# Mutating a nanobody against acylphosphatase

The target is acylphosphatase from Gammaproteobacteria: MICKRCIVSGRVQGVWYRDTTRRKALELELSGSAVNLPDGTVEVIACGEPQAVAALCDWLWEGSPLSQVTEVRCVDWTGEPSADFTIG

The starting nanobody, numbered sequentially along its chain: QVQLVESGGGLVQAGGSLRLSCAASGFTVSSRYMGWYRQAPGKQRELVAAINKDGNIKYADFVEGRFTISRGNAKNTVYLQMNSLSVEDTAVYYCATPRYDSNGNLSAYWGQGTQVTVSS

Structure prediction before any mutation:
Amino acid sequence: MICKRCIVSGRVQGVWYRDTTRRKALELELSGSAVNLPDGTVEVIACGEPQAVAALCDWLWEGSPLSQVTEVRCVDWTGEPSADFTIG
Amino acid sequence: QVQLVESGGGLVQAGGSLRLSCAASGFTVSSRYMGWYRQAPGKQRELVAAINKDGNIKYADFVEGRFTISRGNAKNTVYLQMNSLSVEDTAVYYCATPRYDSNGNLSAYWGQGTQVTVSS
């Protein structure tokens, strides 16, 4: 069980990025969240098996069909994850 | 050690073609997301084209069918074939891939870039 916090930059709001991320996370059996930030980025927190978390982090560069990702930065996260994967 | 080296840029007249190459070492290009980006003076870097490990491809809207991303696994290289170039395509072109440190934290690894200049 590990947690990563990722900041995703580019054209990533208003393009179903958070919804698509949640669906991918649930396929990988991950908990956490995807949240639009005021600066136009998306914050993704993903918790679960190390290889599943890594798979999600790689996928964040692809994102939803209409998104255009220019940067993904993921680091260790030490907060308390929820039991589900929420959107905010 | 991951390394990306872009080449194939240059001066070309509008309507012309160029083929950019991104030679990779330290990893296999088919195992990762690979992206081409560009940055013109005074503008933000923008996505041009990307290919993921499963072979799924995405193009920016401004590409309009003119560019094709591909990879040559034998040469461990990602290509950007650019046709029907216009002055608006003038920029430095970069390739990029995700990079993980020893703690598993993710950031981007960028090549040095190759200049594309389109003259009318």

Every structure and outcome here is a computed prediction, not a measurement.

Design 1. Arginine in place of Tyr33, in the binder's CDR1 loop, is predicted to make the binder stickier toward the target. The tyrosine rests against the target's Trp61. Arginine keeps that contact and adds a hydrogen bond to the Trp61 backbone, which may be what helps in this setting. The mutation is carried forward.

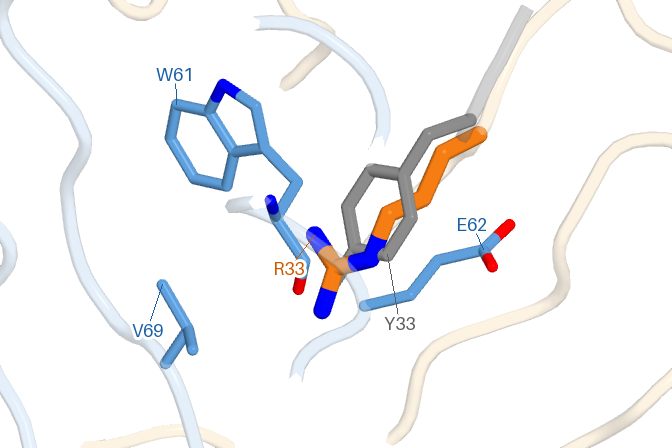
Arginine (orange) in place of Tyr33 (gray), with the target's Trp61, Glu62 and Val69 in blue. In every panel, a dashed line is a polar contact in that particular model; the description keeps to bonds found in a majority of the models.

Design 2. With asparagine in place of Arg33, leucine in place of Tyr100 and aspartate in place of Asn103, predicted binding strength shrinks sharply. In the best design so far, Arg33 holds the target's Trp61, while in CDR3, Tyr100 hydrogen-bonds to the target's Asp58 and Asn103 grazes its Asp76. The variant has no reliable pose, and the loss cannot be pinned on one mutation.

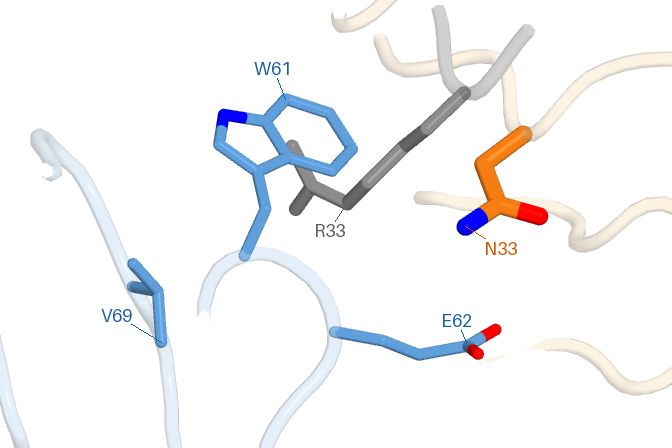
Asparagine in place of Arg33, with the target's Trp61, Glu62 and Val69.

Design 3. Here is the call for aspartate in place of Asn52, isoleucine in place of Tyr59 and leucine in place of Pro98: predicted binding is far down. In CDR2, Asn52 hydrogen-bonds to the target's Glu62 and Tyr59 has no lasting contact; in CDR3, Pro98 lies against the target's Trp61. Aspartate might repel Glu62 and leucine might crowd Trp61, but no dependable pose emerges to check either idea.

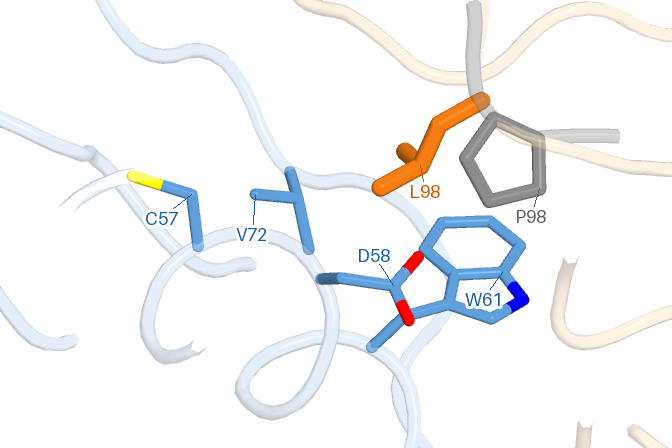
Leucine in place of Pro98, with the target's Cys57, Asp58, Trp61 and Val72.

Design 4. With glutamate in place of Gly104, modelled recognition of the target is poorer. The glycine's backbone hydrogen-bonds to the target's Lys4, whereas glutamate finds no steady partner. Nearby, the binder's Asn105 loses the target's Val75, and Leu106 loses both its contact with the target's Cys57 and its backbone bond to Cys74. New contacts from the binder's Ser107 to the target's Glu71 and Arg73 do not compensate. Glycine probably allows a CDR3 shape that glutamate disturbs.

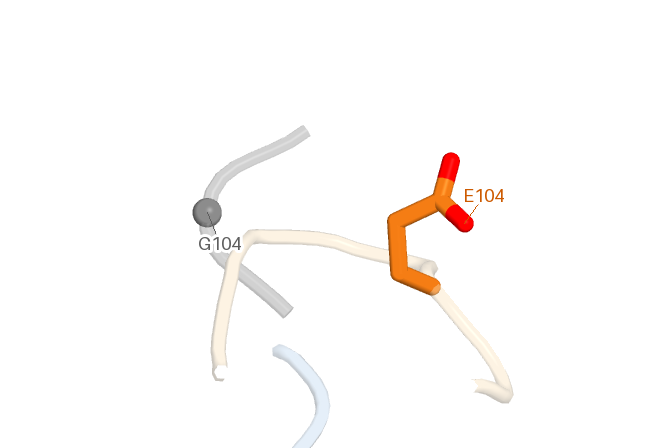
Glutamate in place of Gly104, with the old binder laid onto the new pose and no target residue near enough to draw.

Design 5. With lysine in place of Arg32, methionine in place of Leu106 and threonine in place of Ser107, the binder is predicted to bind more tightly. Leucine touches the target's Cys57 and Cys74. The longer, more flexible methionine also reaches Asp58, Trp61 and Val72, spanning the target's helix and strand while keeping the backbone bond to Cys74. Threonine hydrogen-bonds to the target's Arg73, which serine only brushes. Position 32 has no steady contact either way, so the CDR3 pair is the likelier source of the gain, though no mutation is isolated. All three are carried forward.

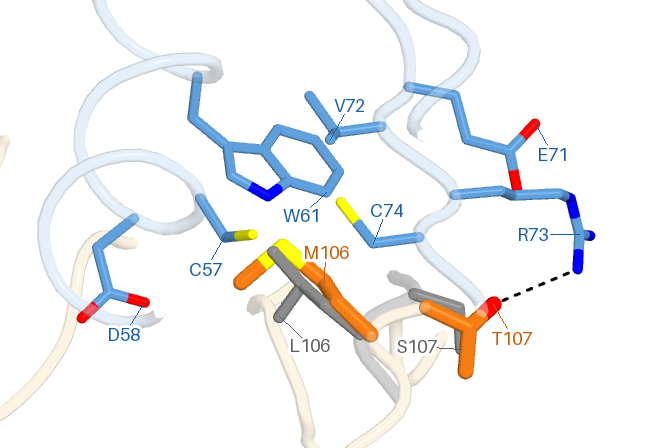
Methionine in place of Leu106 and threonine in place of Ser107, with target residues including Cys57, Trp61, Arg73 and Cys74.

Design 6. If I had to sum up the prediction for glutamate in place of Arg33, it'd be much worse. In the best design so far, arginine holds the target's Trp61 and forms a salt bridge with its Glu62. The variant yields no trustworthy pose, plausibly because it brings a negative charge up to that acidic residue.

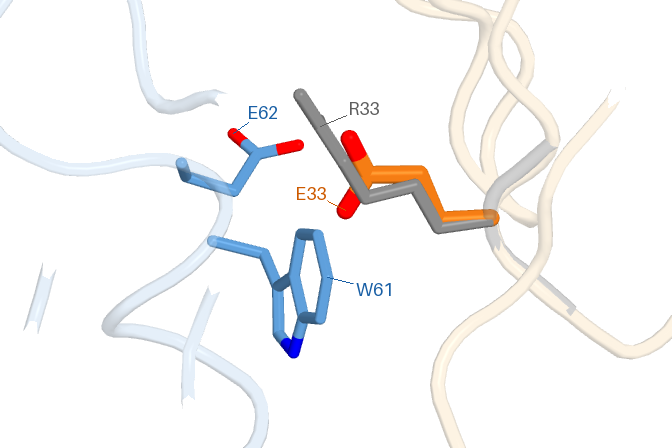
Glutamate in place of Arg33, laid onto the earlier design's pose, with the target's Trp61 and Glu62.

Design 7. Tyrosine in place of Pro98 is predicted to make the binder less sticky. Tyrosine keeps proline's contact with the target's Trp61 and adds packing and a hydrogen bond to its Asp58, while the binder's Tyr37 gains a bond to the backbone of the target's Val69. However, Arg33 loses its salt bridge to the target's Glu62, and Asn105 its contact with the target's Cys74. The large ring may win its contacts at its neighbours' expense.

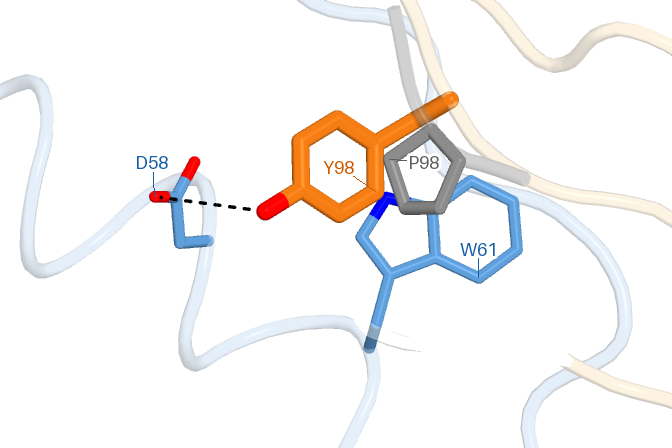
Tyrosine in place of Pro98, with the target's Asp58 and Trp61.

Design 8. With serine in place of Thr28, isoleucine in place of Tyr100 and serine in place of Met106, computed binding strength shrinks. Position 28 has no steady contact before or after. Isoleucine gives up tyrosine's hydrogen bonds to the target's Ala54 and Asp58. Ser106 still holds the target's Cys74 but no longer reaches Cys57, Asp58, Trp61 or Val72. This design alone cannot say which loss matters.

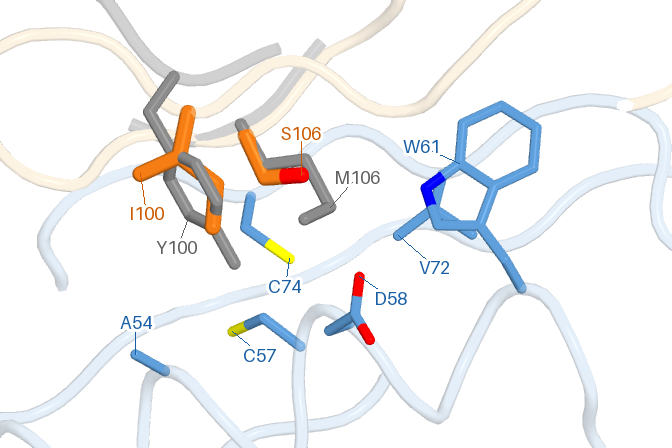
Serine in place of Met106 and isoleucine in place of Tyr100, with target residues including Ala54, Asp58, Trp61 and Cys74.

Design 9. The call for tyrosine in place of Arg33 is that predicted binding is about flat. Tyrosine still leans on the target's Trp61 but lacks the bond to its backbone and the salt bridge to Glu62. The binder's Asn103 gains a backbone bond to the target's Lys4, which may offset this. Arginine's earlier advantage seems to depend on the surrounding sequence. Arg33 stays.

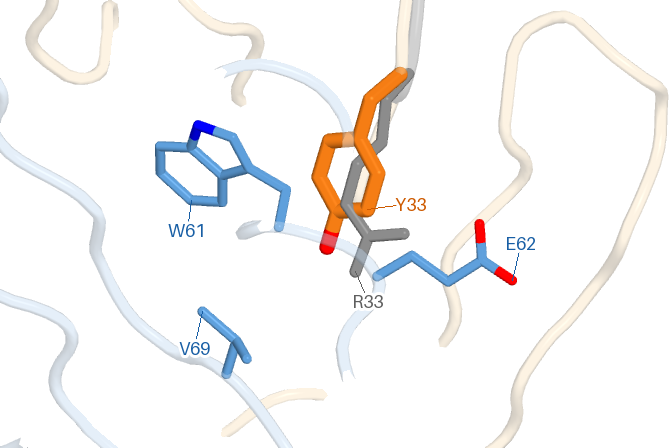
Tyrosine in place of Arg33, with the target's Trp61, Glu62 and Val69.

Design 10. With alanine in place of Pro98, leucine in place of Met106 and tyrosine in place of Thr107, predicted recognition is poorer. Alanine still touches the target's Trp61, but leucine covers only its Cys57 and Cys74, and tyrosine loses the hydrogen bond to its Arg73. The binder's Arg33 salt bridge and Asn105's contact with Cys74 also go. Thinner packing along CDR3 is a plausible cause.

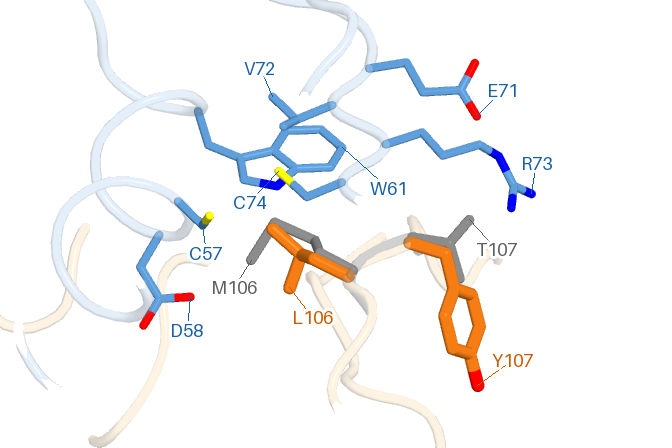
Leucine in place of Met106 and tyrosine in place of Thr107, with target residues including Cys57, Trp61, Arg73 and Cys74.

Design 11. With glutamate in place of Thr107, the binder is expected to bind about as tightly. Glutamate lies along the target's Arg73 and turns a hydrogen bond into a salt bridge. Meanwhile, the backbone bond to the target's Lys4 moves from Gly104 to Asn103, Asn105 loses the target's Cys74, and Met106 loses its Asp58. The gains and losses seem to cancel, and Thr107 stays.

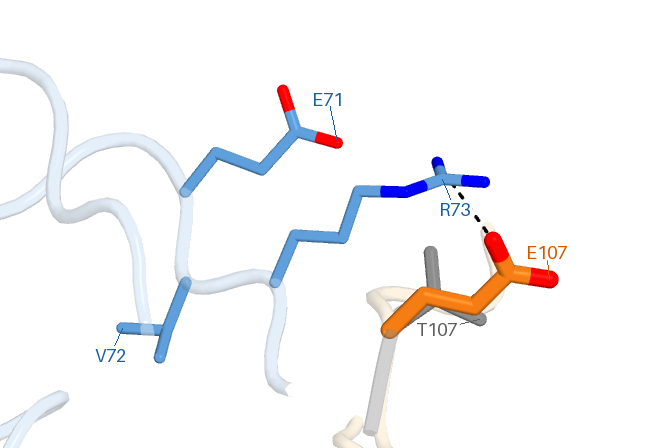
Glutamate in place of Thr107, with the target's Glu71, Val72 and Arg73.

Design 12. For tyrosine in place of Arg33, leucine in place of Met106 and serine in place of Thr107, the prediction in brief is far worse. The salt bridge to the target's Glu62, the hydrogen bonds to its Trp61 and Arg73, and methionine's broad packing all disappear. Since Tyr33 alone is neutral in design 9, the result points to positions 106 and 107, although the three reversions may compound one another.

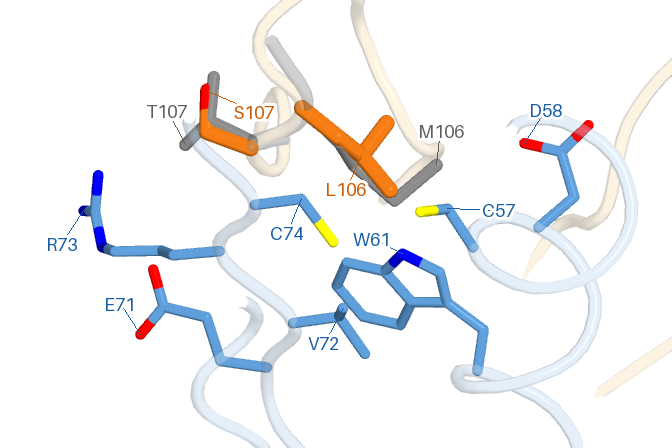
Leucine in place of Met106 and serine in place of Thr107, with target residues including Trp61, Val72, Arg73 and Cys74.

Design 13. Aspartate in place of Asn52, glycine in place of Asn105 and isoleucine in place of Ala108 make the modelled binder far less sticky. Asn105 hydrogen-bonds to the target's Lys4 and Asp76 and rests on its Cys74 and Val75, a role glycine is poorly equipped to fill. Asn52 bonds to the target's Glu62, which aspartate might repel, and Ala108 sits against its Trp61, where isoleucine might not fit. With no reliable pose, these remain guesses.

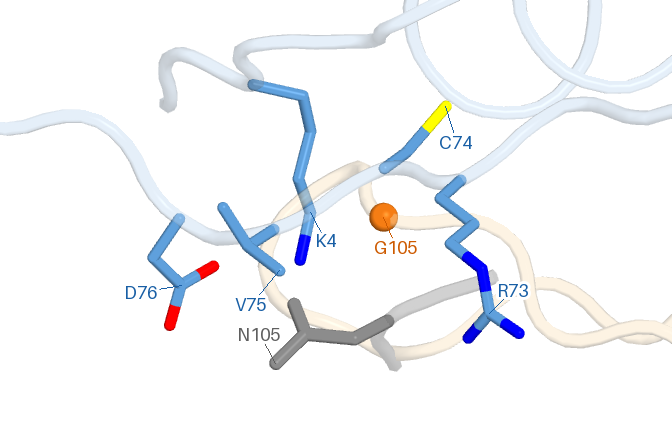
Glycine in place of Asn105, laid onto the earlier design's pose, with target residues including Lys4, Cys74, Val75 and Asp76.

Design 14. With phenylalanine in place of Asn103, predicted binding strength holds about steady. Asparagine only skims the target's Lys4, and phenylalanine does little more with its Lys4 and Asp76, so the ring seems to have nothing to bury itself against. The binder's Arg33 loses its salt bridge at no clear cost. Asn103 stays.

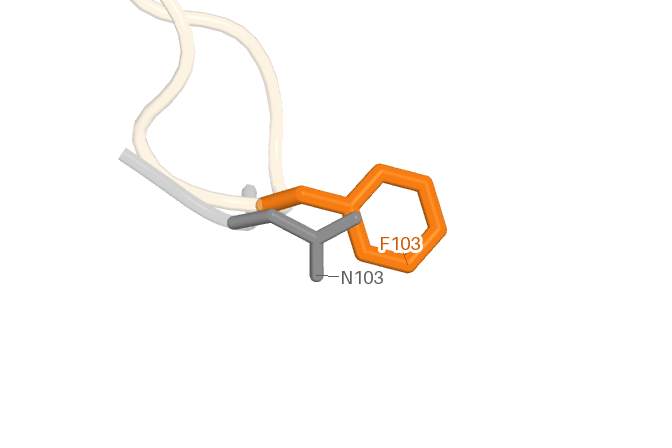
Phenylalanine in place of Asn103, with no target residue near enough to draw.

Design 15. Here is the call for proline in place of Met106: predicted binding is steeply down. Proline touches the target's Lys4, Cys57 and Cys74 and keeps a backbone bond to Cys74, but loses Asp58, Trp61 and Val72. Extra packing from the binder's Arg33 and Lys58 onto the target's Glu62 and Pro65 does not rescue it. Besides its short reach, proline is rigid and has no backbone NH, which probably suits pairing with a strand poorly.

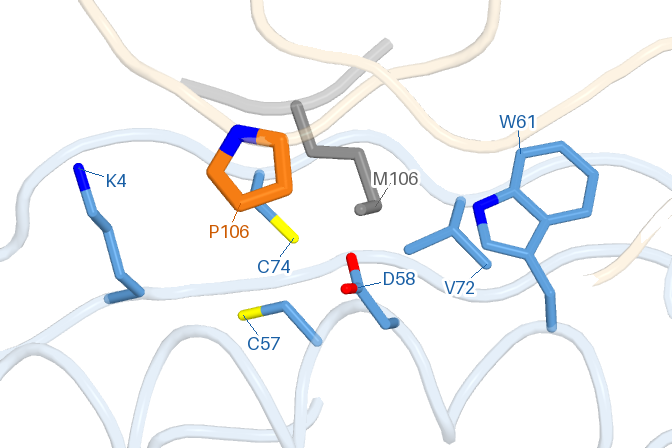
Proline in place of Met106, with target residues including Lys4, Cys57, Trp61 and Cys74.

Design 16. With glycine in place of Arg33, tyrosine in place of Asn52 and tyrosine in place of Lys58, computed recognition is much poorer. All three original residues engage the target's Glu62, and Lys58 also hydrogen-bonds to the backbone of the target's Ser64 and Ser67. No convincing pose remains, perhaps because one missing side chain and two bulky rings dismantle this polar network.

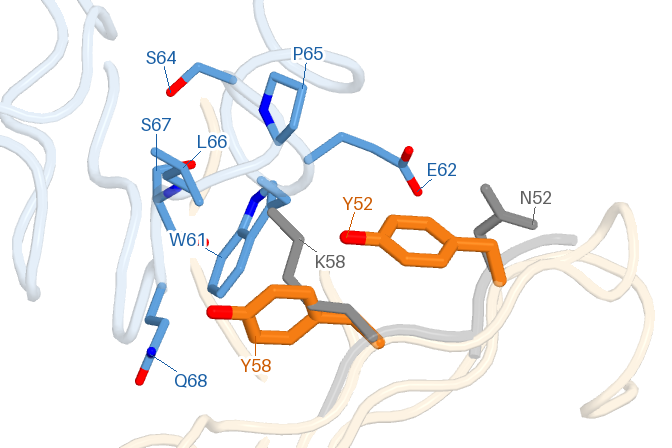
Tyrosines in place of Lys58 and Asn52, laid onto the earlier design's pose, with target residues including Glu62, Ser64 and Ser67.

Design 17. With glutamate in place of Tyr100, leucine in place of Gly104 and phenylalanine in place of Met106, the binder is predicted to bind far less tightly. Glutamate puts a like charge beside the target's Asp58, where tyrosine offers a hydrogen bond. Leucine loses glycine's bond to the target's Lys4. Phenylalanine forfeits all of methionine's contacts and merely grazes the target's Arg73. Any of the three could contribute.

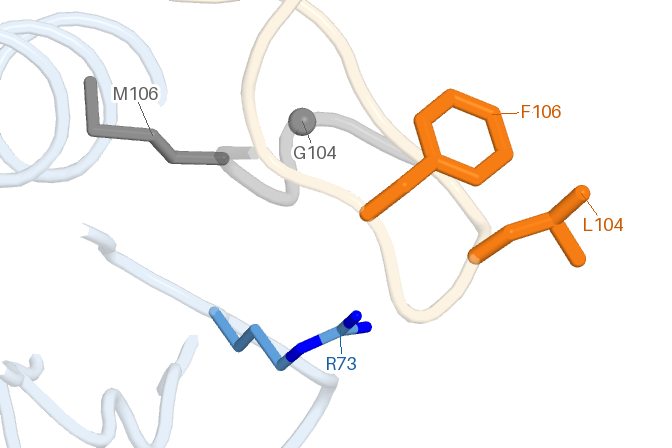
Phenylalanine in place of Met106 and leucine in place of Gly104, with the target's Arg73 and the old binder laid onto the new pose.

Design 18. If I had to sum up the prediction for isoleucine in place of Tyr100 in a word, it'd be better. Tyrosine's hydrogen bonds to the target's Ala54 and Asp58 give way to a nonpolar contact with Ala54. The binder's Lys58 gains a salt bridge to the target's Glu62, and Asn103 takes over Gly104's bond to the target's Lys4. Tyrosine's bonds may be worth little in competition with water. The result also suggests that Ser106 is the liability in design 8. Ile100 is carried forward.

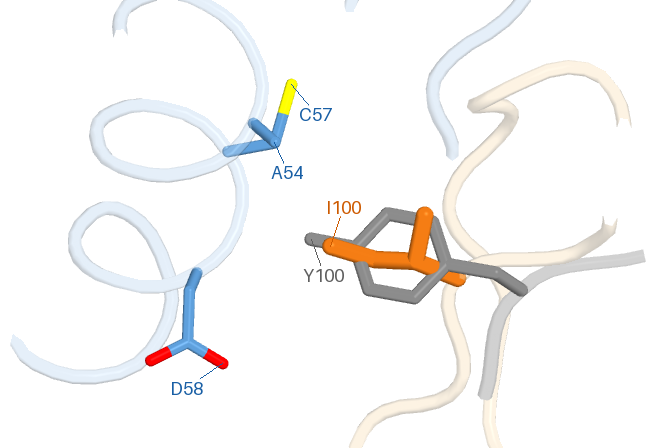
Isoleucine in place of Tyr100, with the target's Ala54, Cys57 and Asp58.

Design 19. Tyrosine in place of Lys58, leucine in place of Asn105 and tyrosine in place of Met106 are predicted to make the binder far less sticky. Together they replace the lysine that grips the target's Glu62 and the following loop, the asparagine that links its Lys4 and Asp76, and the methionine that spans its helix and strand. The variant has no dependable pose, so their separate costs are unknown.

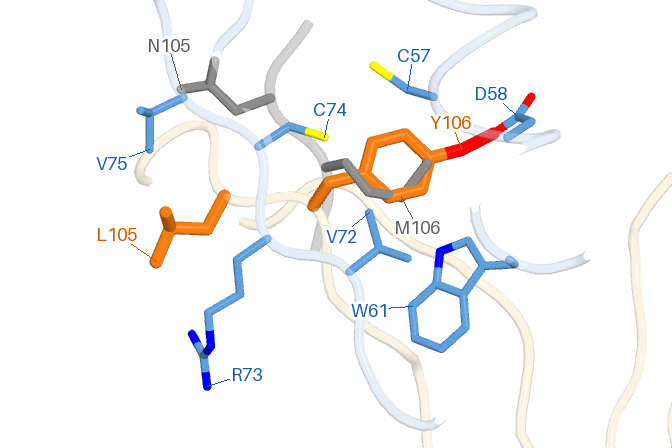
Tyrosine in place of Met106 and leucine in place of Asn105, with target residues including Cys57, Trp61, Cys74 and Val75.

The best design overall is design 18, which carries Lys32, Arg33, Ile100, Met106 and Thr107 as its mutations. It is predicted to bind far better than the starting nanobody, with a confidently modelled interface.

Its sequence: QVQLVESGGGLVQAGGSLRLSCAASGFTVSSKRMGWYRQAPGKQRELVAAINKDGNIKYADFVEGRFTISRGNAKNTVYLQMNSLSVEDTAVYYCATPRIDSNGNMTAYWGQGTQVTVSS

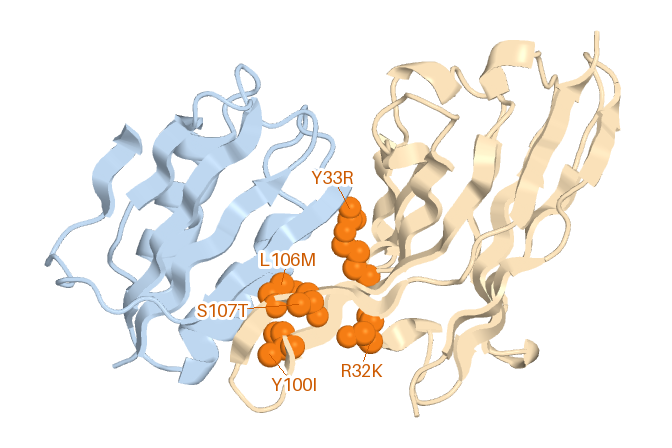
The final complex, with the target in pale blue, the binder in pale orange and the side chains that differ from the start as orange spheres.

So what does this target want from a binder? The predictions favor a CDR3 that lies along the target's strand around Cys74 and reaches across to the helix bearing Trp61. Binder position 106 is central, and long, flexible, nonpolar methionine fits best. Every design that replaces it fares worse, though only proline is tried alone. Around it, the predictions favor glycine at 104, hydrogen-bonding asparagine at 105, and threonine or glutamate at 107 to meet the target's Arg73. They also favor nonpolar isoleucine at 100 against the target's Ala54, and compact Pro98 and Ala108 against its Trp61. Position 103 tolerates a large ring.

Outside CDR3, the predictions favor arginine or tyrosine at binder position 33 to cover the target's Trp61, and Lys58 to engage its Glu62 and the loop backbone beyond. Neutral Asn52 is retained, though it is only ever changed alongside other residues. The framework's Tyr37, Leu47 and Asp61 meet the target's Thr70, Gln68 and Arg11 respectively, but their importance is untested.

The predictions argue against negative charge facing the target's Glu62, and probably its Asp58, as well as bulk at binder position 98, a side chain at 104 and proline at 106. They also show that a new hydrogen bond or salt bridge may bring no gain when contacts elsewhere slip.